Changing a minibinder against bacterial phosphoglycerate mutase

The target was a bacterial phosphoglycerate mutase, with this sequence: MKLIIVRHGETDWNQQDKVMGQLDSLLTPKGIEQAQAIANRLRRLSFTTLYSSDLGRAVQTANIIAEICGKNVIFDSELREWNMGIFQGFTFSEMDEKFPKERQDHKQMRYEYVIPAGESLRQCRDRGYRALNRIAERHLDETVVVVTHGFVLMNFSEMVFNLPPGNGWRFKLHHASFCCFEYVNGCWSLVVWNDTSHLETMDILTANLNS

The starting binder had this sequence: MKKLTKEEKQERYTDGLEVVLEGVQELHRAAYFAAIAGIPEEELEKKLKEIVKKYIERLLKENPELEEGDKIQFIAMLLKDEEQAKKTYEELRK

Folding the sequences together gives this model.
Amino acid sequence: MKLIIVRHGETDWNQQDKVMGQLDSLLTPKGIEQAQAIANRLRRLSFTTLYSSDLGRAVQTANIIAEICGKNVIFDSELREWNMGIFQGFTFSEMDEKFPKERQDHKQMRYEYVIPAGESLRQCRDRGYRALNRIAERHLDETVVVVTHGFVLMNFSEMVFNLPPGNGWRFKLHHASFCCFEYVNGCWSLVVWNDTSHLETMDILTANLNS
Amino acid sequence: MKKLTKEEKQERYTDGLEVVLEGVQELHRAAYFAAIAGIPEEELEKKLKEIVKKYIERLLKENPELEEGDKIQFIAMLLKDEEQAKKTYEELRK
């Protein structure tokens, strides 16, 4: 089976460099255009099923894809962004000022650090990977589209690329880019990472790291 | 003297993967725009071969310490053909 994974369109908090986590902000006008661009690209492809995170920015993106492609959306909360707990709503600079101890603890424990009121990045990875494996196993001879978030896709790519944790952001990931993976006999492989061709013709590229 | 640690081997793999992912992205971009513009298949094939050659040469030049198996794997990702990747690597190694 083939899995096309789409990072939601740009939001207001992406423009402000604020991490959202499981909080939410609205797609910008550019974010809506990005969602329309990927939807038009996907309309030219044969895919059977559309899944999405149930967070509002992913729902907005998925609904635009659903309308243009003539699909229904299946929502899955395991596709939600990393729950960044007390860090949510702040820029990285603001986090350093407001939560110096927790930022230090995160630096020390890294992947395993459970953010207060949130989750560790490993916990986020495990639930996202479980959800994507379940989707793949349900659709073995199909092409499926999933709308999700930056850290979920980064974590998945690290597992597929056989990379140590935290290396996924080394490879650019634009809002509403085209990422495609193949699942064969229980194994994931890359088809294409971060193809932005449909976005480049419209001058709507954005790639903020803030979820 | 040339024996890499586990961490160094992983770094070399990651460096090589970065080059290959750029190449795969450029190949997909070229095919996407050719389909939209109606570029003849022969012209597209020539462009794709140029892109593949560019990235194989860059991969090998910039990543001399990458393991042979990983070099072949990454070339196979660009060519989408494992057998051709082995032949290409053997020819370039000479």

All structures and outcomes described here were computed rather than measured.

In round 1, the predicted grip of the p.Ile36Tyr variant on the target loosened. Ile36, on the binder's first helix, had only grazed target Arg44. With the larger, aromatic tyrosine there, the binder could not be placed reliably on the target, so no new contacts could be read. The starting design remained the running best.

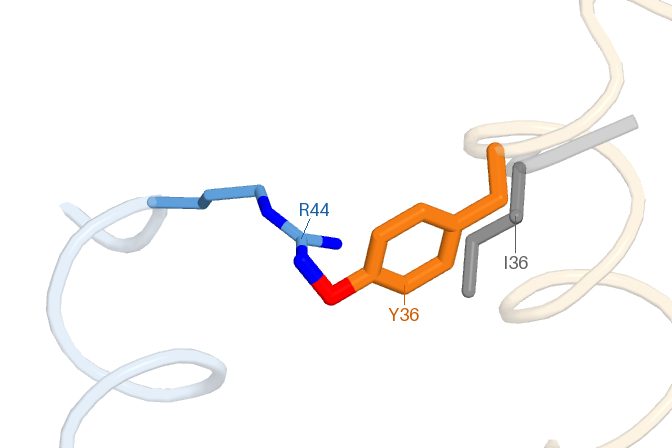
The p.Ile36Tyr change beside target Arg44, with the old side chain in gray, the new one in orange and the target in blue. The close-ups each come from a single predicted structure, whose polar contacts are dashed; the discussion ignores those that don't recur across predictions.

In round 2, with p.Ile36Phe/p.Lys80Trp, the binder's modelled hold was far weaker. Binder Ile36 had lain at the edge of the interface, and Lys80, on the third helix, had made no lasting target contact. Two new aromatic rings left the binding position uncertain, and this round could not divide the blame between them.

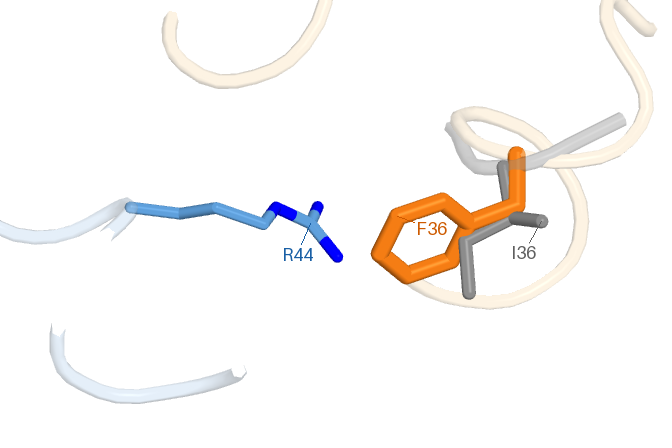
The p.Ile36Phe change near target Arg44, with the variant overlaid on the earlier design's pose.

Round 3, p.Glu18Asp, amounted to a large predicted setback. Glu18, on the binder's first helix, had formed a salt bridge with target Arg170 and rested against target Phe171. Aspartate keeps the charge but is one methylene shorter, so it may have lacked the reach for these contacts. No trustworthy complex emerged to confirm this.

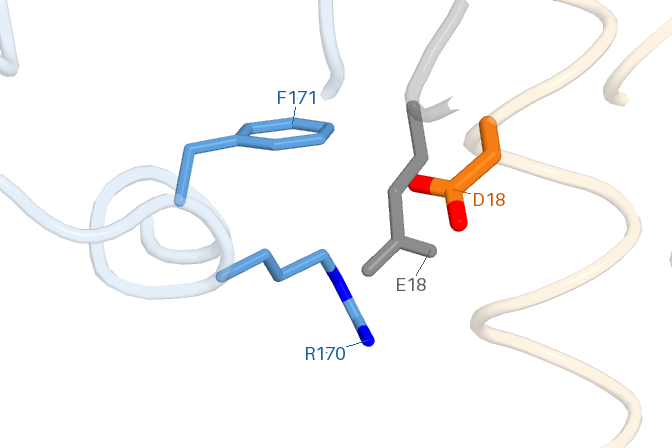
The p.Glu18Asp change with target Arg170 and Phe171.

In round 4, the computed grip of the p.Gln10Met variant loosened greatly. Gln10, early in the binder's first helix, had leaned on target Pro164. Methionine might seem a good partner for a nonpolar proline ring, yet the variant found no dependable placement. Hydrophobicity alone was apparently not enough here.

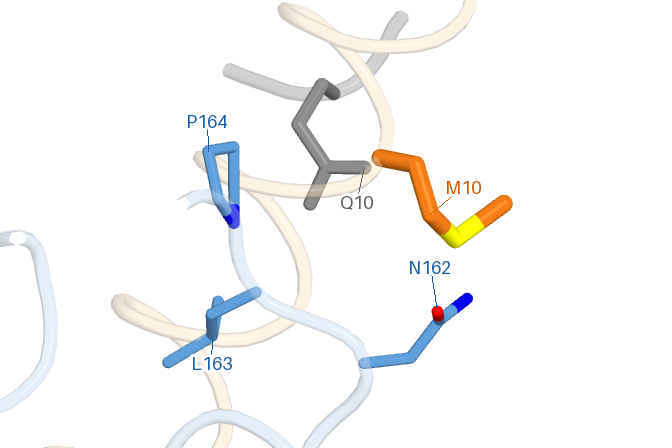
The p.Gln10Met change overlaid on the earlier design's pose, beside target Asn162, Leu163 and Pro164.

In round 5, with p.Ile36Phe/p.Glu65Asp, the binder's predicted hold was weaker. A ring again replaced the isoleucine that had brushed target Arg44, while binder Glu65 lay in a loop with no steady partner on the target. The new complex was too uncertain to interpret, although an aromatic residue at position 36 was a common thread with earlier losses.

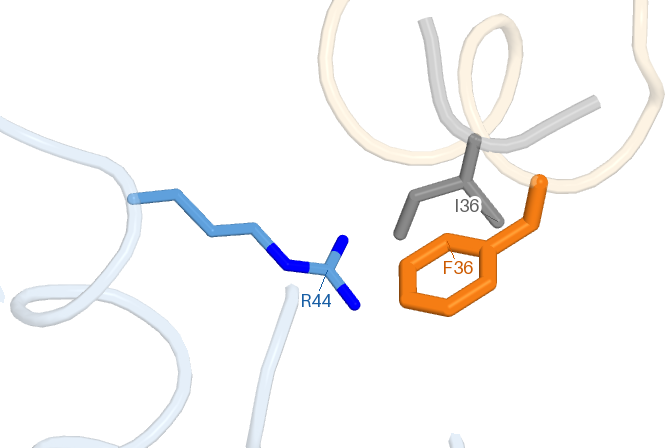
The p.Ile36Phe change beside target Arg44.

Round 6, p.Arg29Tyr/p.Tyr32Ser, was a large computed setback. On the binder's first helix, Arg29 had paired with target Glu200, and Tyr32 had lain against target Arg41, Ser197 and His198. The changes removed a positive charge and replaced a broad packing surface with a small polar group. Either could explain why the variant had no well-defined binding position.

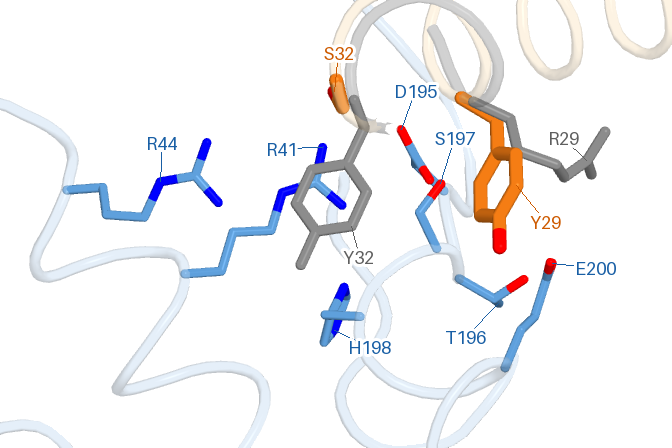
The p.Arg29Tyr/p.Tyr32Ser changes overlaid on the earlier design's pose, with target residues including Arg41, Ser197, His198 and Glu200.

In round 7, the modelled grip of the p.Gln25Leu variant loosened. Gln25, midway along the binder's first helix, had hydrogen-bonded to the backbone of target Asn194. A leucine side chain cannot make that bond, a plausible cause of the loss, though the variant's own contacts were unresolved. The starting design was still the running best.

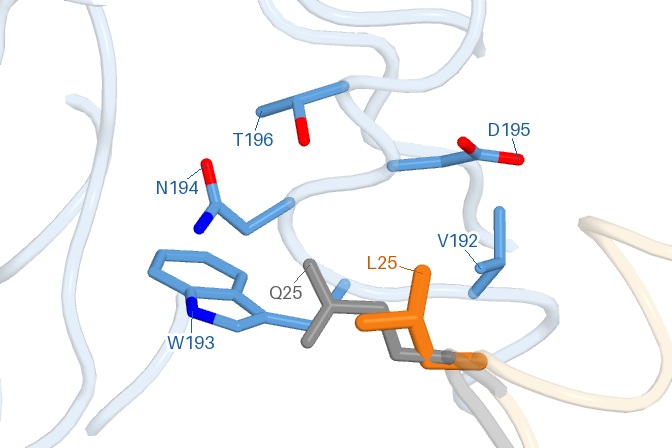
The p.Gln25Leu change beside the target stretch from Val192 to Thr196.

In round 8, with p.Asp15Glu/p.Ile72Glu, the binder's predicted hold was far stronger. Asp15, on its first helix, had formed a salt bridge with target Arg170, which Glu15 only skimmed. Position 72, on the third helix, had no steady target contact before or after. Elsewhere, binder Glu18 gained packing against target Arg170, binder Gln25 settled against target Trp193, and binder Lys80 formed a salt bridge with target Glu182, while binder Leu21 lost touch with target Leu190. The benefit may therefore have come from a small resettling of the interface, and neither change could be credited alone. Both were carried forward in the new running best.

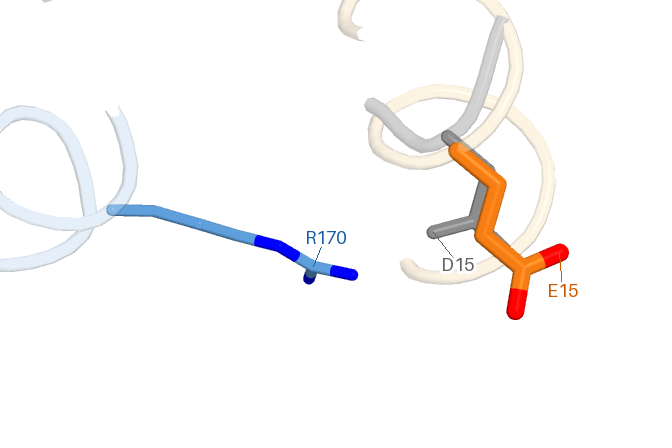
The p.Asp15Glu change beside target Arg170.

Round 9, p.Ile36Phe alone, was a large predicted setback. Isoleucine's light touch on target Arg44 gave way to an unreliable placement of the whole binder. This isolated the phenylalanine as harmful in the running best. Together with the tyrosine result, it suggested that this position tolerates bulky rings poorly despite making so little contact.

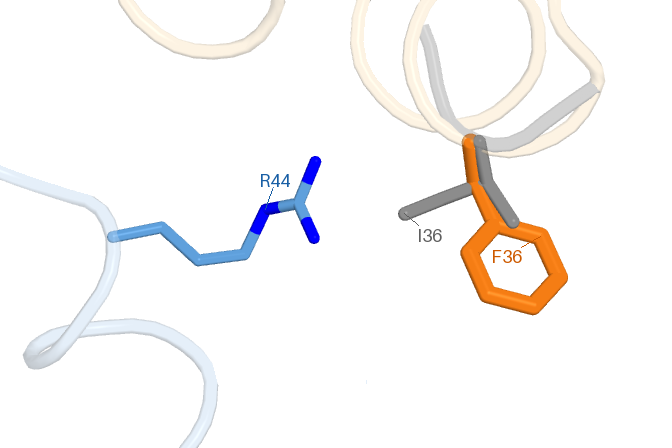
The p.Ile36Phe change and target Arg44, with the variant superimposed on the earlier design's pose.

In round 10, the computed grip of the p.Tyr32Ile/p.Phe33Glu variant loosened sharply. Binder Tyr32 had covered target Arg41, Ser197 and His198, and its neighbor Phe33 had met target Ser197 and Thr201. With both rings gone, no clear complex was predicted. Lost packing surface or the cost of partly burying a new charge could have been responsible.

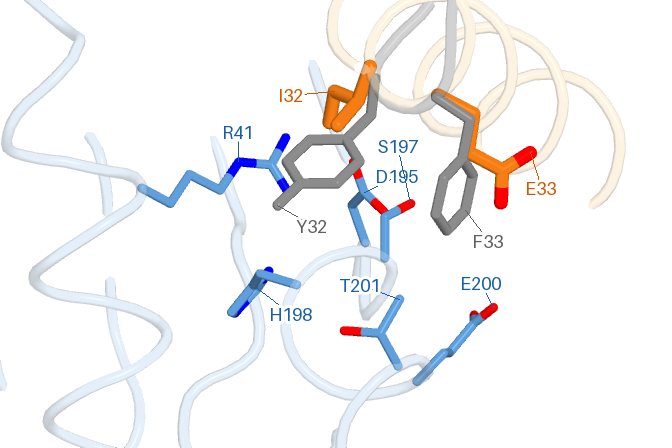
The p.Tyr32Ile/p.Phe33Glu changes overlaid on the earlier design's pose, with target residues including Arg41, Ser197, His198 and Thr201.

In round 11, with p.Arg29Lys, the binder's modelled hold was essentially unchanged. Lysine kept the salt bridge to target Glu200, suggesting that either long, positive side chain could serve. Binder Glu18 lost its packing against target Arg170 at no evident cost. The running best retained arginine.

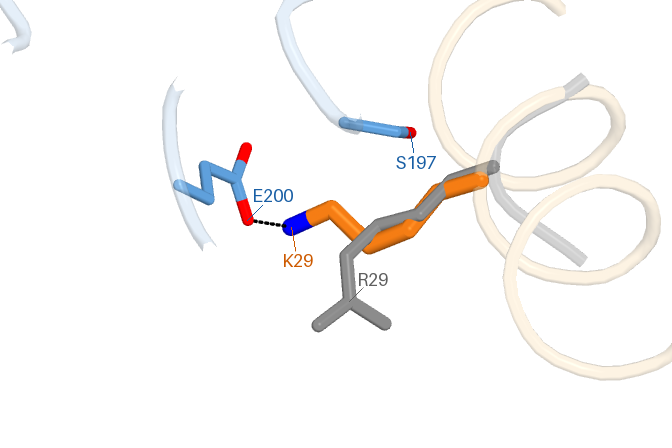
The p.Arg29Lys change with target Ser197 and Glu200.

Round 12, p.Gln10Val, was a predicted improvement. Valine rested on target Pro164 as glutamine had, and binder Thr14, one helical turn along, gained contact with target Phe171. Since methionine had fared badly here, albeit in the starting design, shape probably mattered: a compact, branched nonpolar group may fit against the proline better than a long, flexible one. Val10 joined Glu15 and Glu72 in the running best.

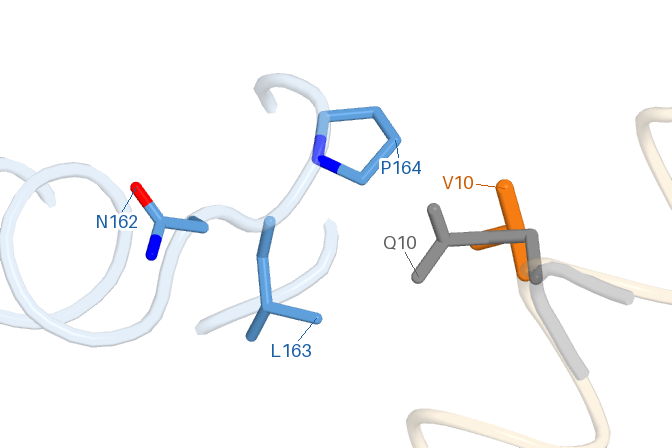
The p.Gln10Val change with target Asn162, Leu163 and Pro164.

In round 13, the predicted grip of the p.Tyr32Glu/p.Phe33Leu variant loosened greatly. The binder again lost the rings that had lain against target Arg41, Ser197, His198 and Thr201, and its position became uncertain. Keeping residue 33 hydrophobic did not rescue the pair. Every variant lacking binder Tyr32 had done much worse, although that residue was never changed alone.

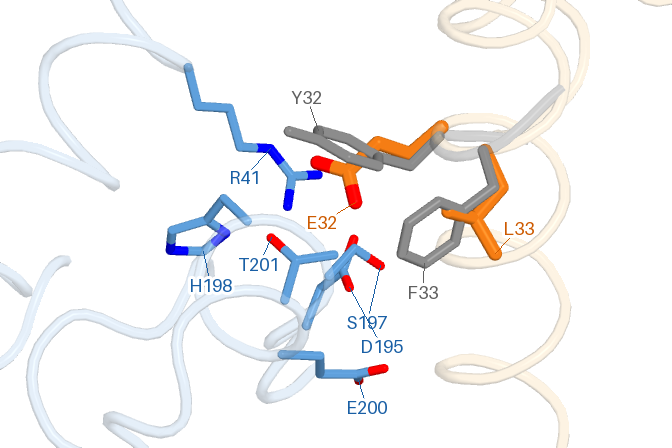
The p.Tyr32Glu/p.Phe33Leu changes overlaid on the earlier design's pose, with target residues including Arg41, Ser197, His198 and Thr201.

In round 14, with p.Glu91Leu, the binder's computed hold was far weaker. Position 91, on its third helix, touched target Leu45 with either side chain. Farther away, binder Val24 lost contact with target Val192, and binder Gln25 exchanged its packing against target Trp193 for a hydrogen bond to that residue's backbone. These shifts did not clearly explain so large a loss.

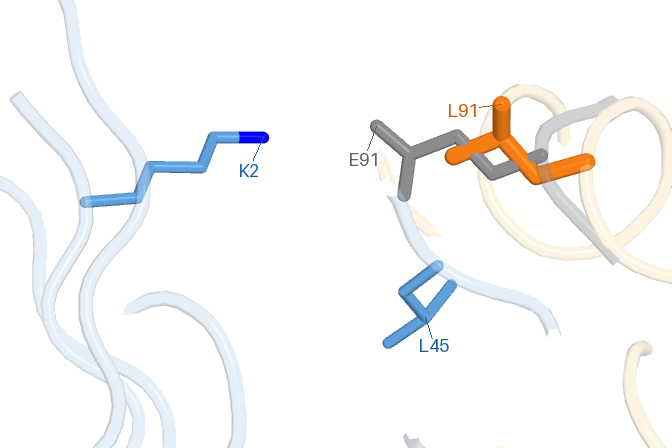
The p.Glu91Leu change with target Lys2 and Leu45.

Round 15, p.Tyr13Asn, was a large modelled setback. Tyr13, on the binder's first helix, had hydrogen-bonded to the backbone of target Phe161 and pressed against target Leu163. Asparagine made no lasting contact, probably because it was too short to reach. Binder Val24 and Gln25 also lost their packing against target Val192 and Trp193, respectively.

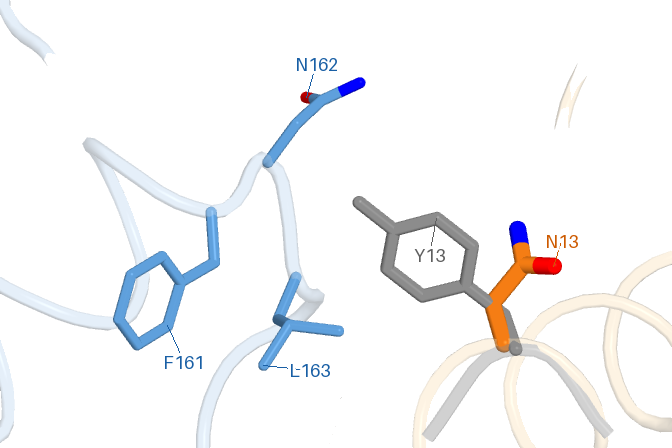
The p.Tyr13Asn change with target Phe161, Asn162 and Leu163.

The best design overall came from round 12, carried p.Gln10Val/p.Asp15Glu/p.Ile72Glu, and was predicted to hold the target far better than the starting binder, with a confidently modelled interface.

Its sequence was: MKKLTKEEKVERYTEGLEVVLEGVQELHRAAYFAAIAGIPEEELEKKLKEIVKKYIERLLKENPELEEGDKEQFIAMLLKDEEQAKKTYEELRK

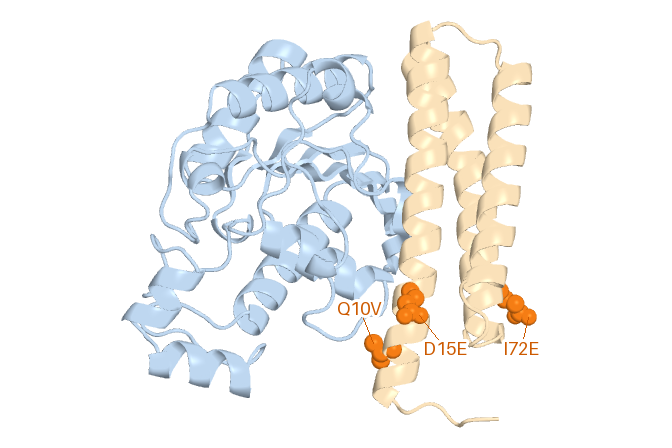
The whole final complex, with the target in pale blue, the binder in pale orange and the side chains that differ from the start as orange spheres.

The predictions favored a binder whose first helix carried most of the interface. At one end, they favored compact Val10 against target Pro164, Tyr13 reaching the backbone of target Phe161, and Glu18 long enough to pair with target Arg170, which binder Glu11 also engaged. Nonpolar Leu17 and Leu21 of the binder covered target Phe161 and Phe171. Farther along, its polar Gln25 and His28 bonded to the target backbone at Asn194 and Val191, a positive residue at 29 met target Glu200, and its aromatic Tyr32 and Phe33 lay around target Ser197. The third helix added Lys80, Gln84, Glu91 and Leu92, facing target Glu182, Lys2, Leu45 and Arg44, respectively. Glutamates at binder positions 15 and 72 were favored as a pair, despite little direct contact.

On the binder, the predictions argued against aromatic rings at 36, methionine at 10, shortening residue 13 or 18, leucine at 25 or 91, and replacing the aromatic pair at 32 and 33.